# Editing a nanobody against a BrnT family toxin

The target is a BrnT family toxin from Acidobacteriota.

Target sequence: MFDWDRSNLRKIRAHRIKREEVEQALFNDPIPVYEQDVEGERRYVYYGETYAGRLLAVIVTERGDNIRVVTAYDLDAGQRRDYFERRAQGE

Starting nanobody, numbered sequentially along the chain like the target: QVQLVESGGGLVQVGGSLRLSCVVSGSISRYFIMGWYRQAPGKRREMVADILGSSATNYAGSVKGRFTISRDNAKKTSYLQMNNVKPEDTGVYYCRLLSGGRYWGQGTQVTVSS

In silico complex, binder last:
């Protein structure tokens, strides 16, 4: 179950991203890029592609058995290049 | 070292049922995305089903209503229940894990006979 509330919906809306686009990116075989610890919380960064072809970075964490989206944003030029290079290498 | 081991593949008659299992071993994050993919000879590997967290699921249109993905976190196992199988379901089925990296199992053959 995705853990959506007013707070994380506001964050993605600031980037003009809809919750269904984030969910699509995570369900479309995303690329795990890195993990990080932020104030004792383990966060996971994925690059994903929506069904319409929009490329997103999606930052998630675990909340119990649920997935919480911390934020999401469009890939910049360097990140898009990294995404396509990884896909070409079989990722 | 994360390892994925699939089991439960084999020969099944059209209209029959089969249950695939994928056991994850090694150092495991509490957060991971699990899925099942399949590849028929001469075709690209395609998504069959994904499960994110304990209950967020997505299915390929061709299997929706016939296949069910589930997981047992205590056993670190994902299941694919295949019901009412069709000839086009024949292929090698791969378990996939996304958890700090992308991991694949070795694959298990499913053959649907008429």
């Amino acid at each position: 179950m995705f853990d959506w509330d007013r707070s994380n919906l506001r964050k993605i809306r600031a980037h003009r991203i809809k919750r269904e686009e984030v969910e699509q990116a995570l369900f479309n075989d995303p690329i795990p890029v890195y993990e990080q610890d932020v104030e004792g919380e383990r966060r996971y960064v994925y690059y994903g592609e929506t069904y319409a072809g929009r490329l997103l970075a999606v930052i998630v964490t675990e909340r119990g058995d649920n997935i919480r989206v911390v934020t999401a944003y469009d890939l910049d030029a360097g990140q898009r290049r990294d995404y396509f290079e990884r896909r070409a290498q079989g990722e | 070292q994360v390892q994925l081991v699939e089991s439960g593949g084999g020969l099944v008659q059209v209209g029959g049922s089969l249950r695939l299992s994928c056991v994850v071993s090694g150092s495991i994050s509490r957060y991971f995305i699990m899925g099942w993919y399949r590849q028929a000879p001469g075709k690209r590997r395609e998504m069959v089903a994904d499960i994110l967290g304990s209950s967020a699921t997505n299915y390929a249109g061709s299997v929706k209503g016939r296949f069910t993905i589930s997981r047992d976190n205590a056993k670190k196992t994902s299941y694919l229940q295949m019901n009412n199988v069709k000839p086009e379901d024949t292929g090698v089925y791969y378990c996939r894990l996304l958890s700090g990296g992308r991991y694949w199992g070795q694959g298990t053959q499913v053959t649907v006979s008429s």

Every structure and outcome here comes from prediction, and no binding has been measured.

## The CDR2 and CDR3 loops

Round 1 makes the edit S54H in CDR2, where the serine rests against the target's Asp65 and shares a backbone-to-backbone hydrogen bond with it. Against the baseline, which is the best design so far, the variant ties on predicted affinity. Histidine keeps the same contacts, as one might expect when the bond belongs to the main chain. Elsewhere, binder Phe32 settles against target Tyr46 and Val60, while binder Tyr31 and Tyr37 lose their hydrogen bonds to target Glu62 and Asp29. The starting design remains the baseline.

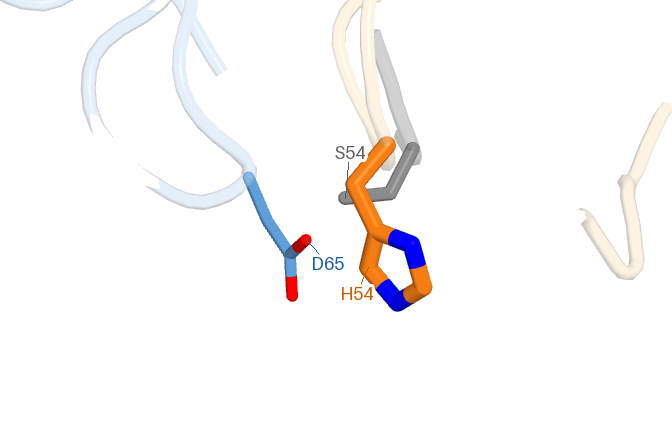
S54H beside target Asp65, with the old side chain in gray, the new one in orange and the target in blue. These views use one predicted model apiece and draw its polar contacts as dashes; the text counts only contacts that most of the models share.

Round 2 pairs G53W with R102Q. Gly53 in CDR2 only grazes the target's Asp65 and Ile67. Arg102 in CDR3 forms a salt bridge with target Asp29, hydrogen-bonds to the Pro30 backbone and lies against Pro32, close to the like charge of Arg87. The predicted outcome is a large loss of affinity, and the variant cannot be placed reliably on the target. The bulky tryptophan or the missing charge could be responsible, and neither edit is kept.

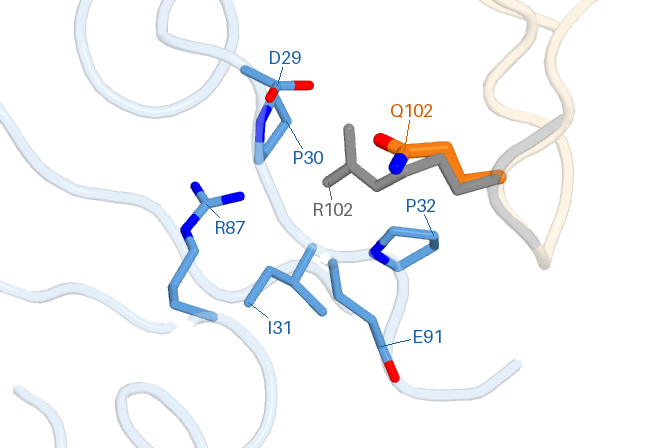
R102Q, laid onto the earlier design's pose, near target Asp29, Pro30, Pro32 and Arg87.

Round 3 combines L52I and L98M. Leu52 in CDR2 sits on a hydrophobic patch formed by the target's Phe2, Leu26, Phe27 and Ile67, and Leu98 in CDR3 covers its Pro30 and Pro32. The pair makes predicted binding no different. Isoleucine reaches the same patch, while methionine keeps Pro30, gives up Pro32 and adds a backbone hydrogen bond to target Tyr46. Both sites seem to tolerate a similar nonpolar side chain, and the baseline stands.

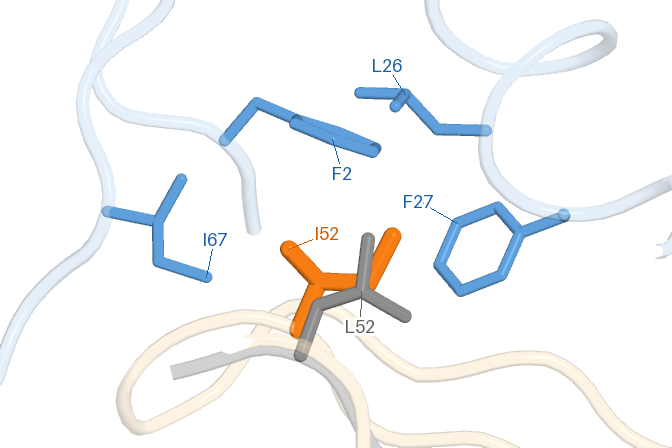
L52I among target Phe2, Leu26, Phe27 and Ile67.

Round 4 tries T57I, at a CDR2 threonine that just brushes the target's Phe27. The modelled outcome for engagement of the target is essentially no change. Isoleucine stays equally peripheral, so its extra hydrophobic surface probably has little to bury against. The edit is not carried forward.

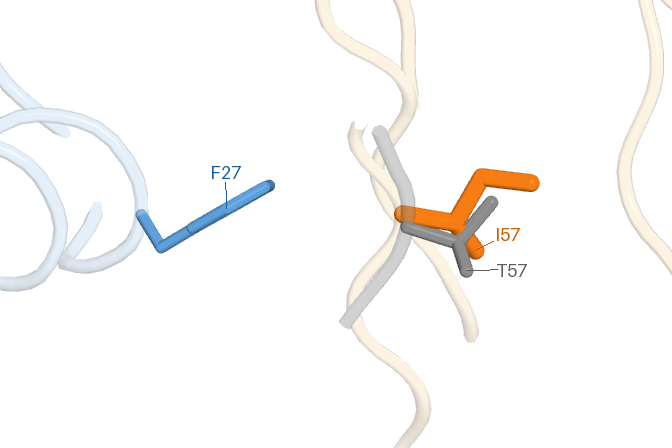
T57I and target Phe27.

## CDR1 and the target's strands

Round 5 is Y31F in CDR1. The tyrosine lies across the target's Tyr44, Val60, Glu62 and Ile67, with a backbone hydrogen bond to Glu62. With Y31F, predicted binding comes out much stronger than for the baseline. Phenylalanine keeps those neighbors, adds target Tyr46 and makes its backbone hydrogen bond to Tyr44 instead. Binder Ser29 gains a hydrogen bond to target Glu35, although binder Tyr37 loses its bond to Asp29 and Leu52 loses touch with Phe2.

The edit removes only a hydroxyl. Burying a polar group without a good partner is costly, so the plain ring probably settles better onto this largely nonpolar face. Y31F becomes the baseline.

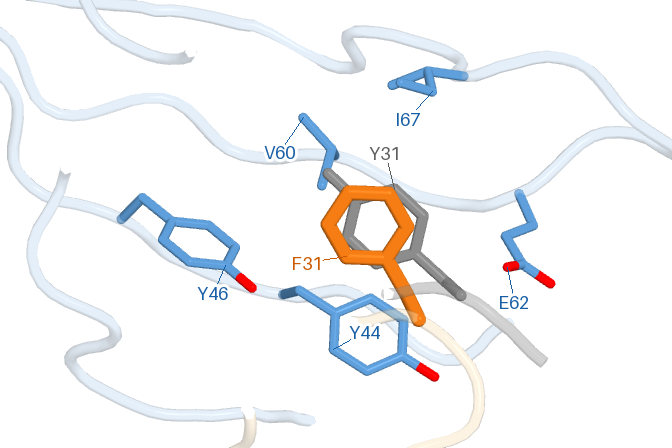
Y31F against target Tyr44, Tyr46, Val60, Glu62 and Ile67.

Round 6 introduces I33F and S54F. Ile33 in CDR1 leans on the target's Tyr46, and Ser54 on its Asp65. Together the edits sharply lower predicted affinity, leaving no dependable model of the complex. A ring may crowd position 33, or sit poorly beside the aspartate at position 54, but the pair cannot tell us which. Both are dropped.

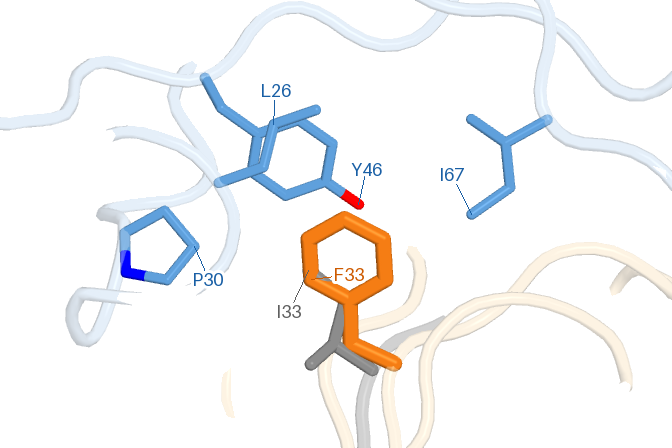
I33F near target Leu26, Pro30, Tyr46 and Ile67.

## CDR2 between Phe27 and Asp65

Round 7 tests L52F, at the leucine now nestled against the target's Leu26, Phe27 and Ile67. Against the baseline, the variant loses heavily on predicted affinity, and its position on the target becomes uncertain. Since isoleucine is tolerated here in round 3, the likely trouble is size and shape: the patch seems to fit a branched aliphatic side chain better than a rigid ring. Leu52 stays.

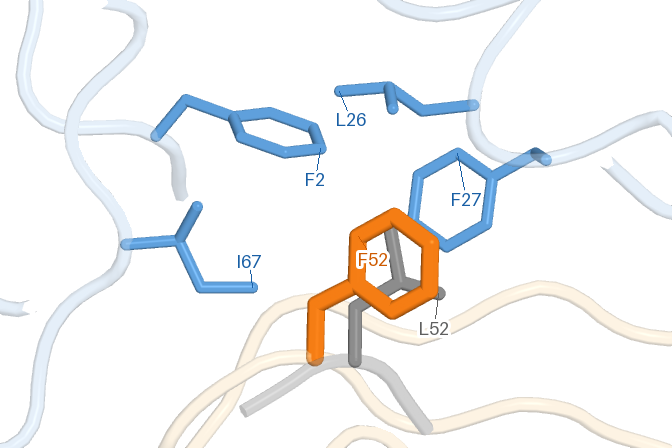
L52F beside target Phe2, Leu26, Phe27 and Ile67.

Round 8 brings in S54R and A56V. Ser54 rests on the target's Asp65, and the small Ala56 touches its Phe2. The predicted outcome is a gain of affinity. Arginine stays against Asp65 and adds a salt bridge to it, while valine spreads over the target's Met1, Phe2, Phe27 and Ile67. Complementary charge and a better-filled hydrophobic patch are both plausible contributions, though this round cannot divide the credit. Both edits join Y31F in the baseline.

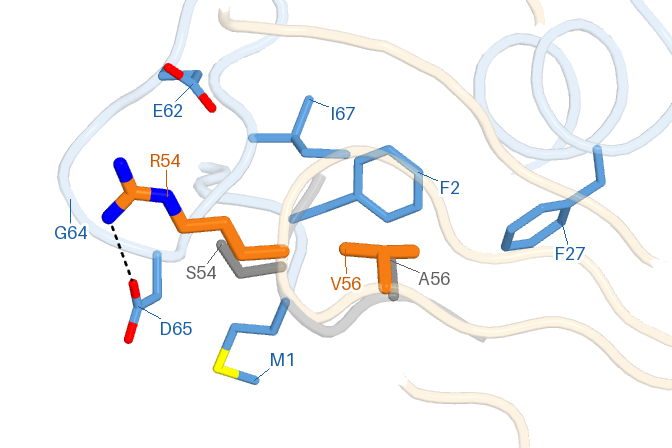
A56V and S54R, with target Met1, Phe2, Phe27, Asp65 and Ile67.

## CDR3 and the loop around Asp29

Round 9 couples L98S with R102I. Leu98 covers the target's Pro30 and Pro32. Arg102, in the current baseline, forms its salt bridge with target Asp29 and lies against Glu91, still near Arg87. The pair makes predicted binding far weaker, and no trustworthy binding mode emerges. Serine offers the prolines little nonpolar surface and isoleucine cannot pair with an aspartate, so either could explain it. Neither is kept.

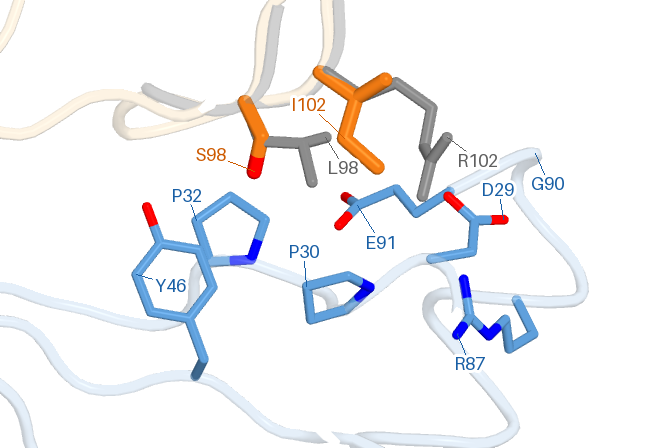
R102I and L98S near target Asp29, Pro30, Pro32, Arg87 and Glu91.

Round 10 makes R96Y, replacing the other CDR3 arginine that forms a salt bridge with the target's Asp29. The modelled outcome for engagement of the target is a large loss. Tyrosine finds no consistent partner on the target. Arg102 is still present, which suggests that one arginine cannot cover for the other, and the baseline keeps Arg96.

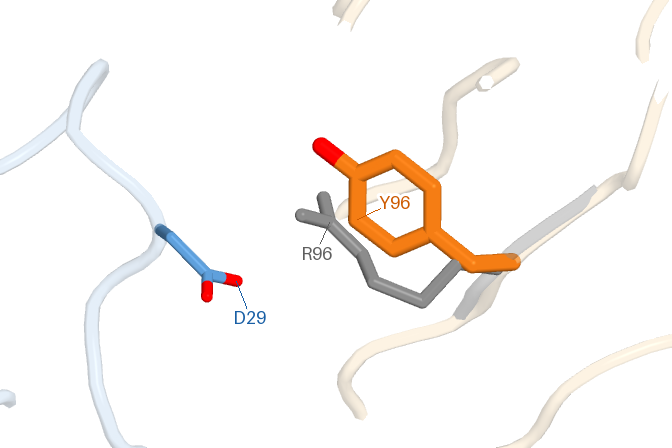
R96Y and target Asp29.

Round 11 tries R102Y alone, at the arginine that pairs with the target's Asp29 and touches Glu91. With this edit, predicted binding comes out much weaker than for the baseline. The tyrosine is well engaged, hydrogen-bonding to the backbone of target Pro30 and lying against Ile31, Pro32 and Glu91, and it removes the like-charge approach to Arg87. Apparently none of that repays the lost salt bridge, which would also fit the results with glutamine and isoleucine here. Arg102 stays.

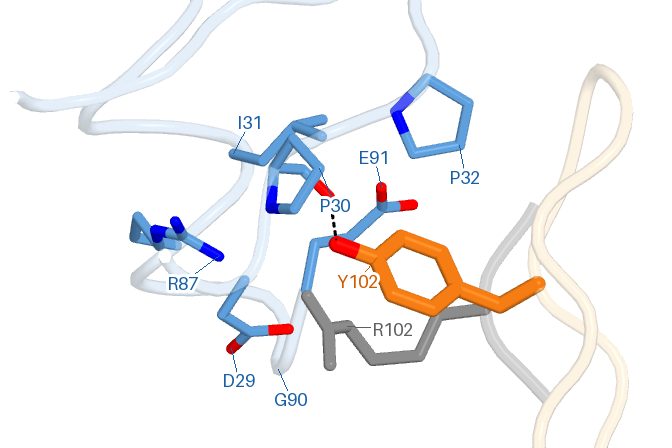
R102Y among target Asp29, Pro30, Ile31, Pro32, Arg87 and Glu91.

Round 12 combines R96Y with G101D. Arg96 pairs with the target's Asp29, while Gly101 only skims its Pro32. The edits greatly lower predicted affinity, and the nanobody has no well-defined placement. R96Y is already costly alone, so all we learn of the new aspartate is that it does not rescue the variant. The baseline is unchanged.

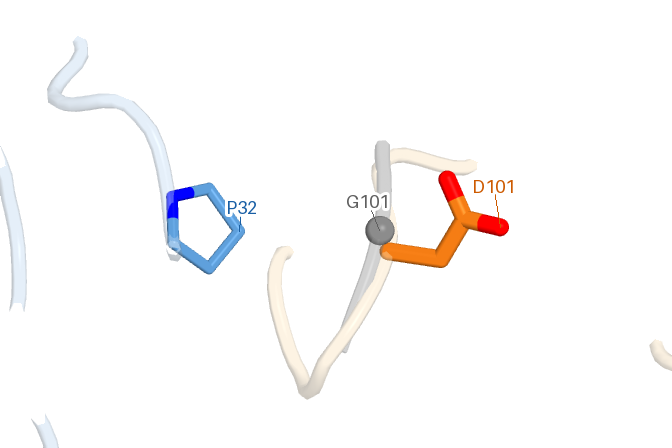
G101D, laid onto the earlier design's pose, beside target Pro32.

## Around the CDR2 and CDR3 turns

Round 13 is S55E, at a CDR2 serine that hydrogen-bonds to the backbone of the target's Met1 and Asp65. Against the baseline, the variant loses on predicted affinity. Glutamate holds no lasting contact with the target. It is probably too long to reproduce the serine's bonds, and it brings negative charge near Asp65. Ser55 is retained.

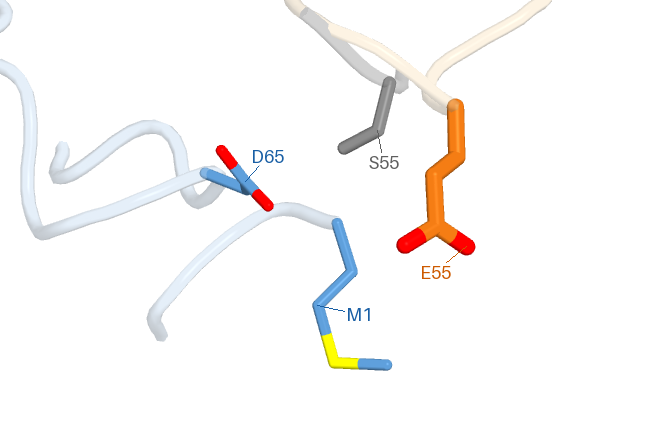
S55E near target Met1 and Asp65.

Round 14 joins R54S to S55L. Arg54 forms the salt bridge with the target's Asp65, and Ser55 bonds to the main chain there and at Met1. The predicted outcome is a loss of affinity. The restored Ser54 hardly reaches Asp65, and Leu55 lies against it without hydrogen bonding. The turn gives up its polar interactions at both positions, which probably accounts for the decline, and the pair is set aside.

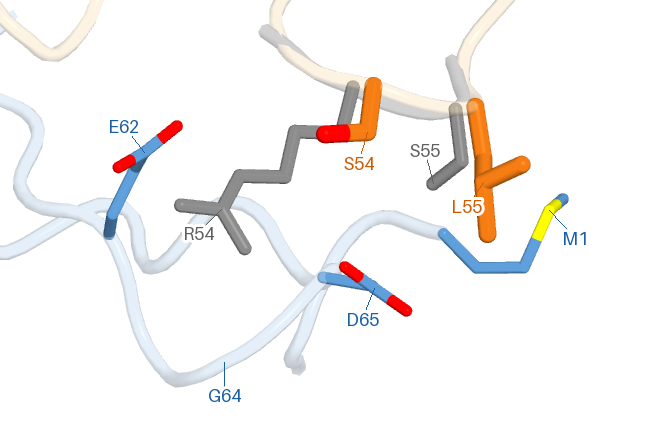
S55L and R54S with target Met1, Glu62, Gly64 and Asp65.

Round 15 makes G100D in CDR3, where the glycine has only glancing contact with the target's Pro32 and Glu35. The edit makes predicted binding far weaker. Aspartate still just skirts Pro32, binder Leu98 comes off that proline, and binder Asp50 gains contact with target Phe27. These small shifts do not explain so large an effect. The turn may need glycine's backbone freedom, or an acid may be unwelcome near Glu35. Gly100 stays.

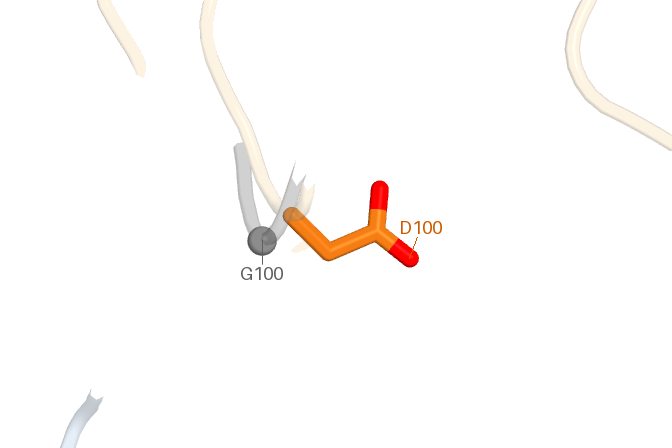
G100D, with no target residue close enough to be drawn.

Round 16 tests R54L, at the arginine that lies along the target's Asp65 and pairs with its charge. The modelled outcome for engagement of the target is a loss. Leucine keeps the contact but cannot form the salt bridge. Because this edit comes alone, it suggests that the charge itself helps, consistent with the uncharged serine and largely neutral histidine tying in round 1. The baseline keeps Arg54.

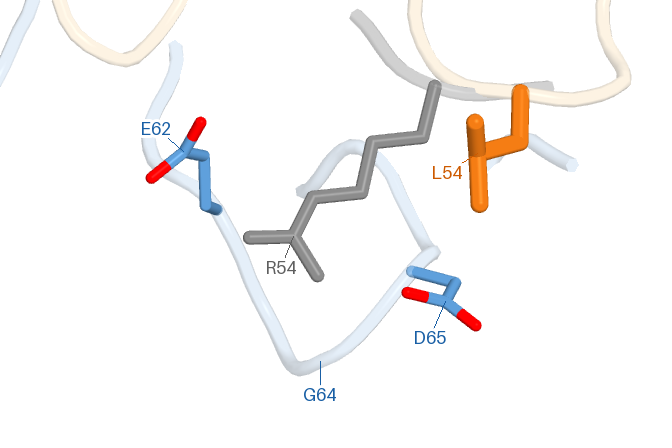
R54L beside target Glu62, Gly64 and Asp65.

Round 17 tries R96F, at the CDR3 arginine paired with the target's Asp29. With R96F, predicted binding comes out far weaker than for the baseline, and the complex cannot be modelled with confidence. Phenylalanine and tyrosine both lack the charge, so the salt bridge is the simplest explanation, although a poor fit for rings is also possible. The edit is discarded.

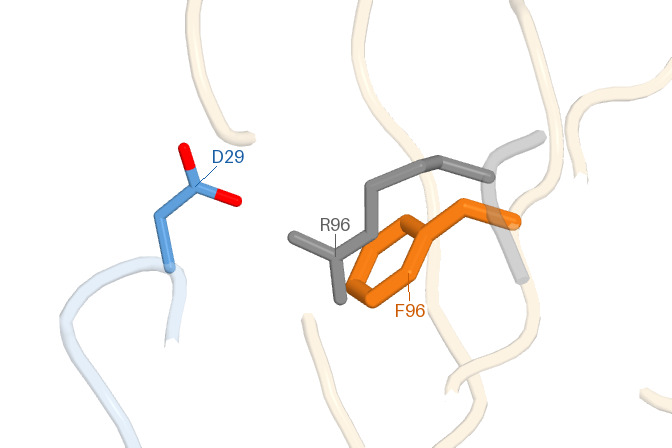
R96F and target Asp29.

Round 18 combines R30S and V56T. Arg30 in CDR1 now only brushes the target's Tyr44 and Glu62, while Val56 covers its Met1, Phe2, Phe27 and Ile67. The pair lowers predicted affinity. Ser30 hydrogen-bonds to Tyr44 and Glu62. Thr56 keeps Phe2, Phe27 and Ile67 and bonds to the Met1 backbone, a bond that binder Ser55 loses. The new hydrogen bonds bring no net benefit, perhaps because a hydroxyl suits the hydrophobic patch poorly or because a positive charge near Glu62 is gone. Neither edit is adopted.

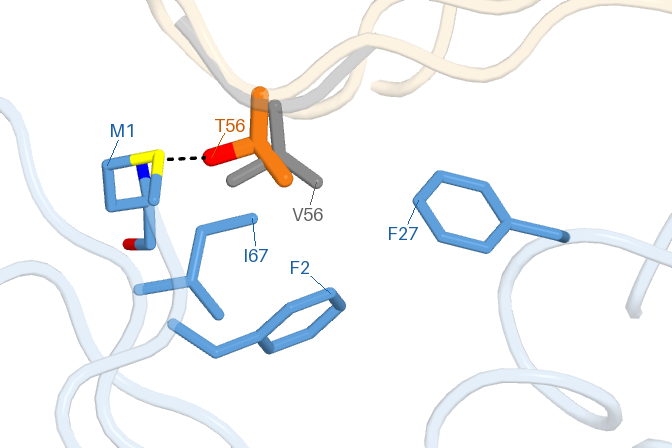
V56T against target Met1, Phe2, Phe27 and Ile67.

Round 19 pairs N58L with S99A. Asn58 in CDR2 rests on the target's Phe27, and Ser99 in CDR3 lightly touches its Pro32. Against the baseline, the variant loses heavily on predicted affinity. Leucine still lies on Phe27, now joined by binder Asp50, and alanine has no persistent target contact. The contacts leave the size of the loss unexplained; either polar residue might help shape its own loop. The baseline holds.

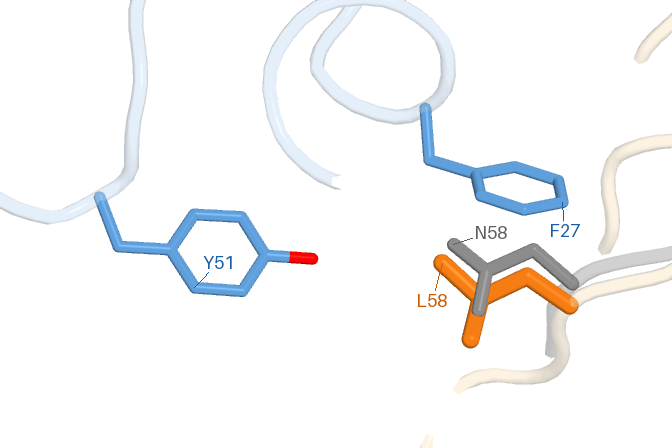
N58L near target Phe27 and Tyr51.

## What the target wants

The best design is the one from round 8, carrying Y31F, S54R and A56V. It is predicted to bind much more strongly than the starting nanobody, with a confidently modelled interface.

Best design: QVQLVESGGGLVQVGGSLRLSCVVSGSISRFFIMGWYRQAPGKRREMVADILGRSVTNYAGSVKGRFTISRDNAKKTSYLQMNNVKPEDTGVYYCRLLSGGRYWGQGTQVTVSS

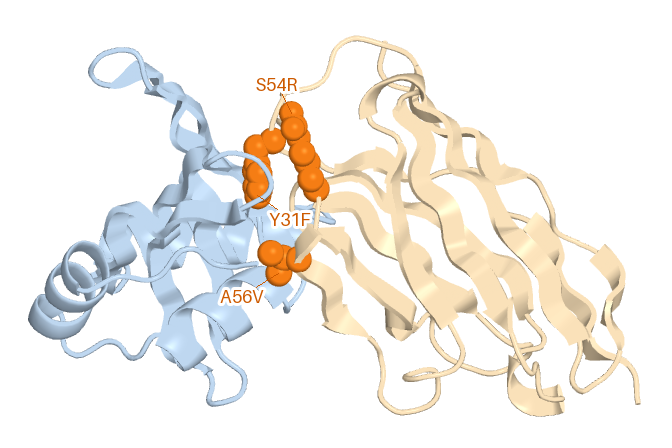
The whole final complex, with the target in pale blue, the binder in pale orange and the side chains that differ from the start as orange spheres.

The predictions favor closely fitted nonpolar side chains at the center. Binder position 31 does best with phenylalanine on the target's Tyr44, Tyr46, Val60, Glu62 and Ile67, and removing its hydroxyl is the clearest single gain. Beside it, binder Ile33 meets target Pro30 and Tyr46. The target's patch around Phe27 and Ile67 takes leucine or isoleucine at binder position 52 and valine at 56, while its Pro30 region takes leucine or methionine at 98.

Around that core, the predictions favor positive charge facing the target's aspartates: binder Arg96 and Arg102 at Asp29, and Arg54 at Asp65. Small polar residues complete the rim, with binder Ser55 bonding to the backbone of target Met1 and Asp65, and binder Ser29 to target Glu35.

They argue against trading those arginines for neutral side chains, even ones that make new contacts, and against a ring at binder position 52 or an acid at 55 or 100. Binder Ile33, Gly53, Asn58, Ser99 and Gly101 change only within pairs that fare badly, so they are safest left alone, though their individual roles remain open.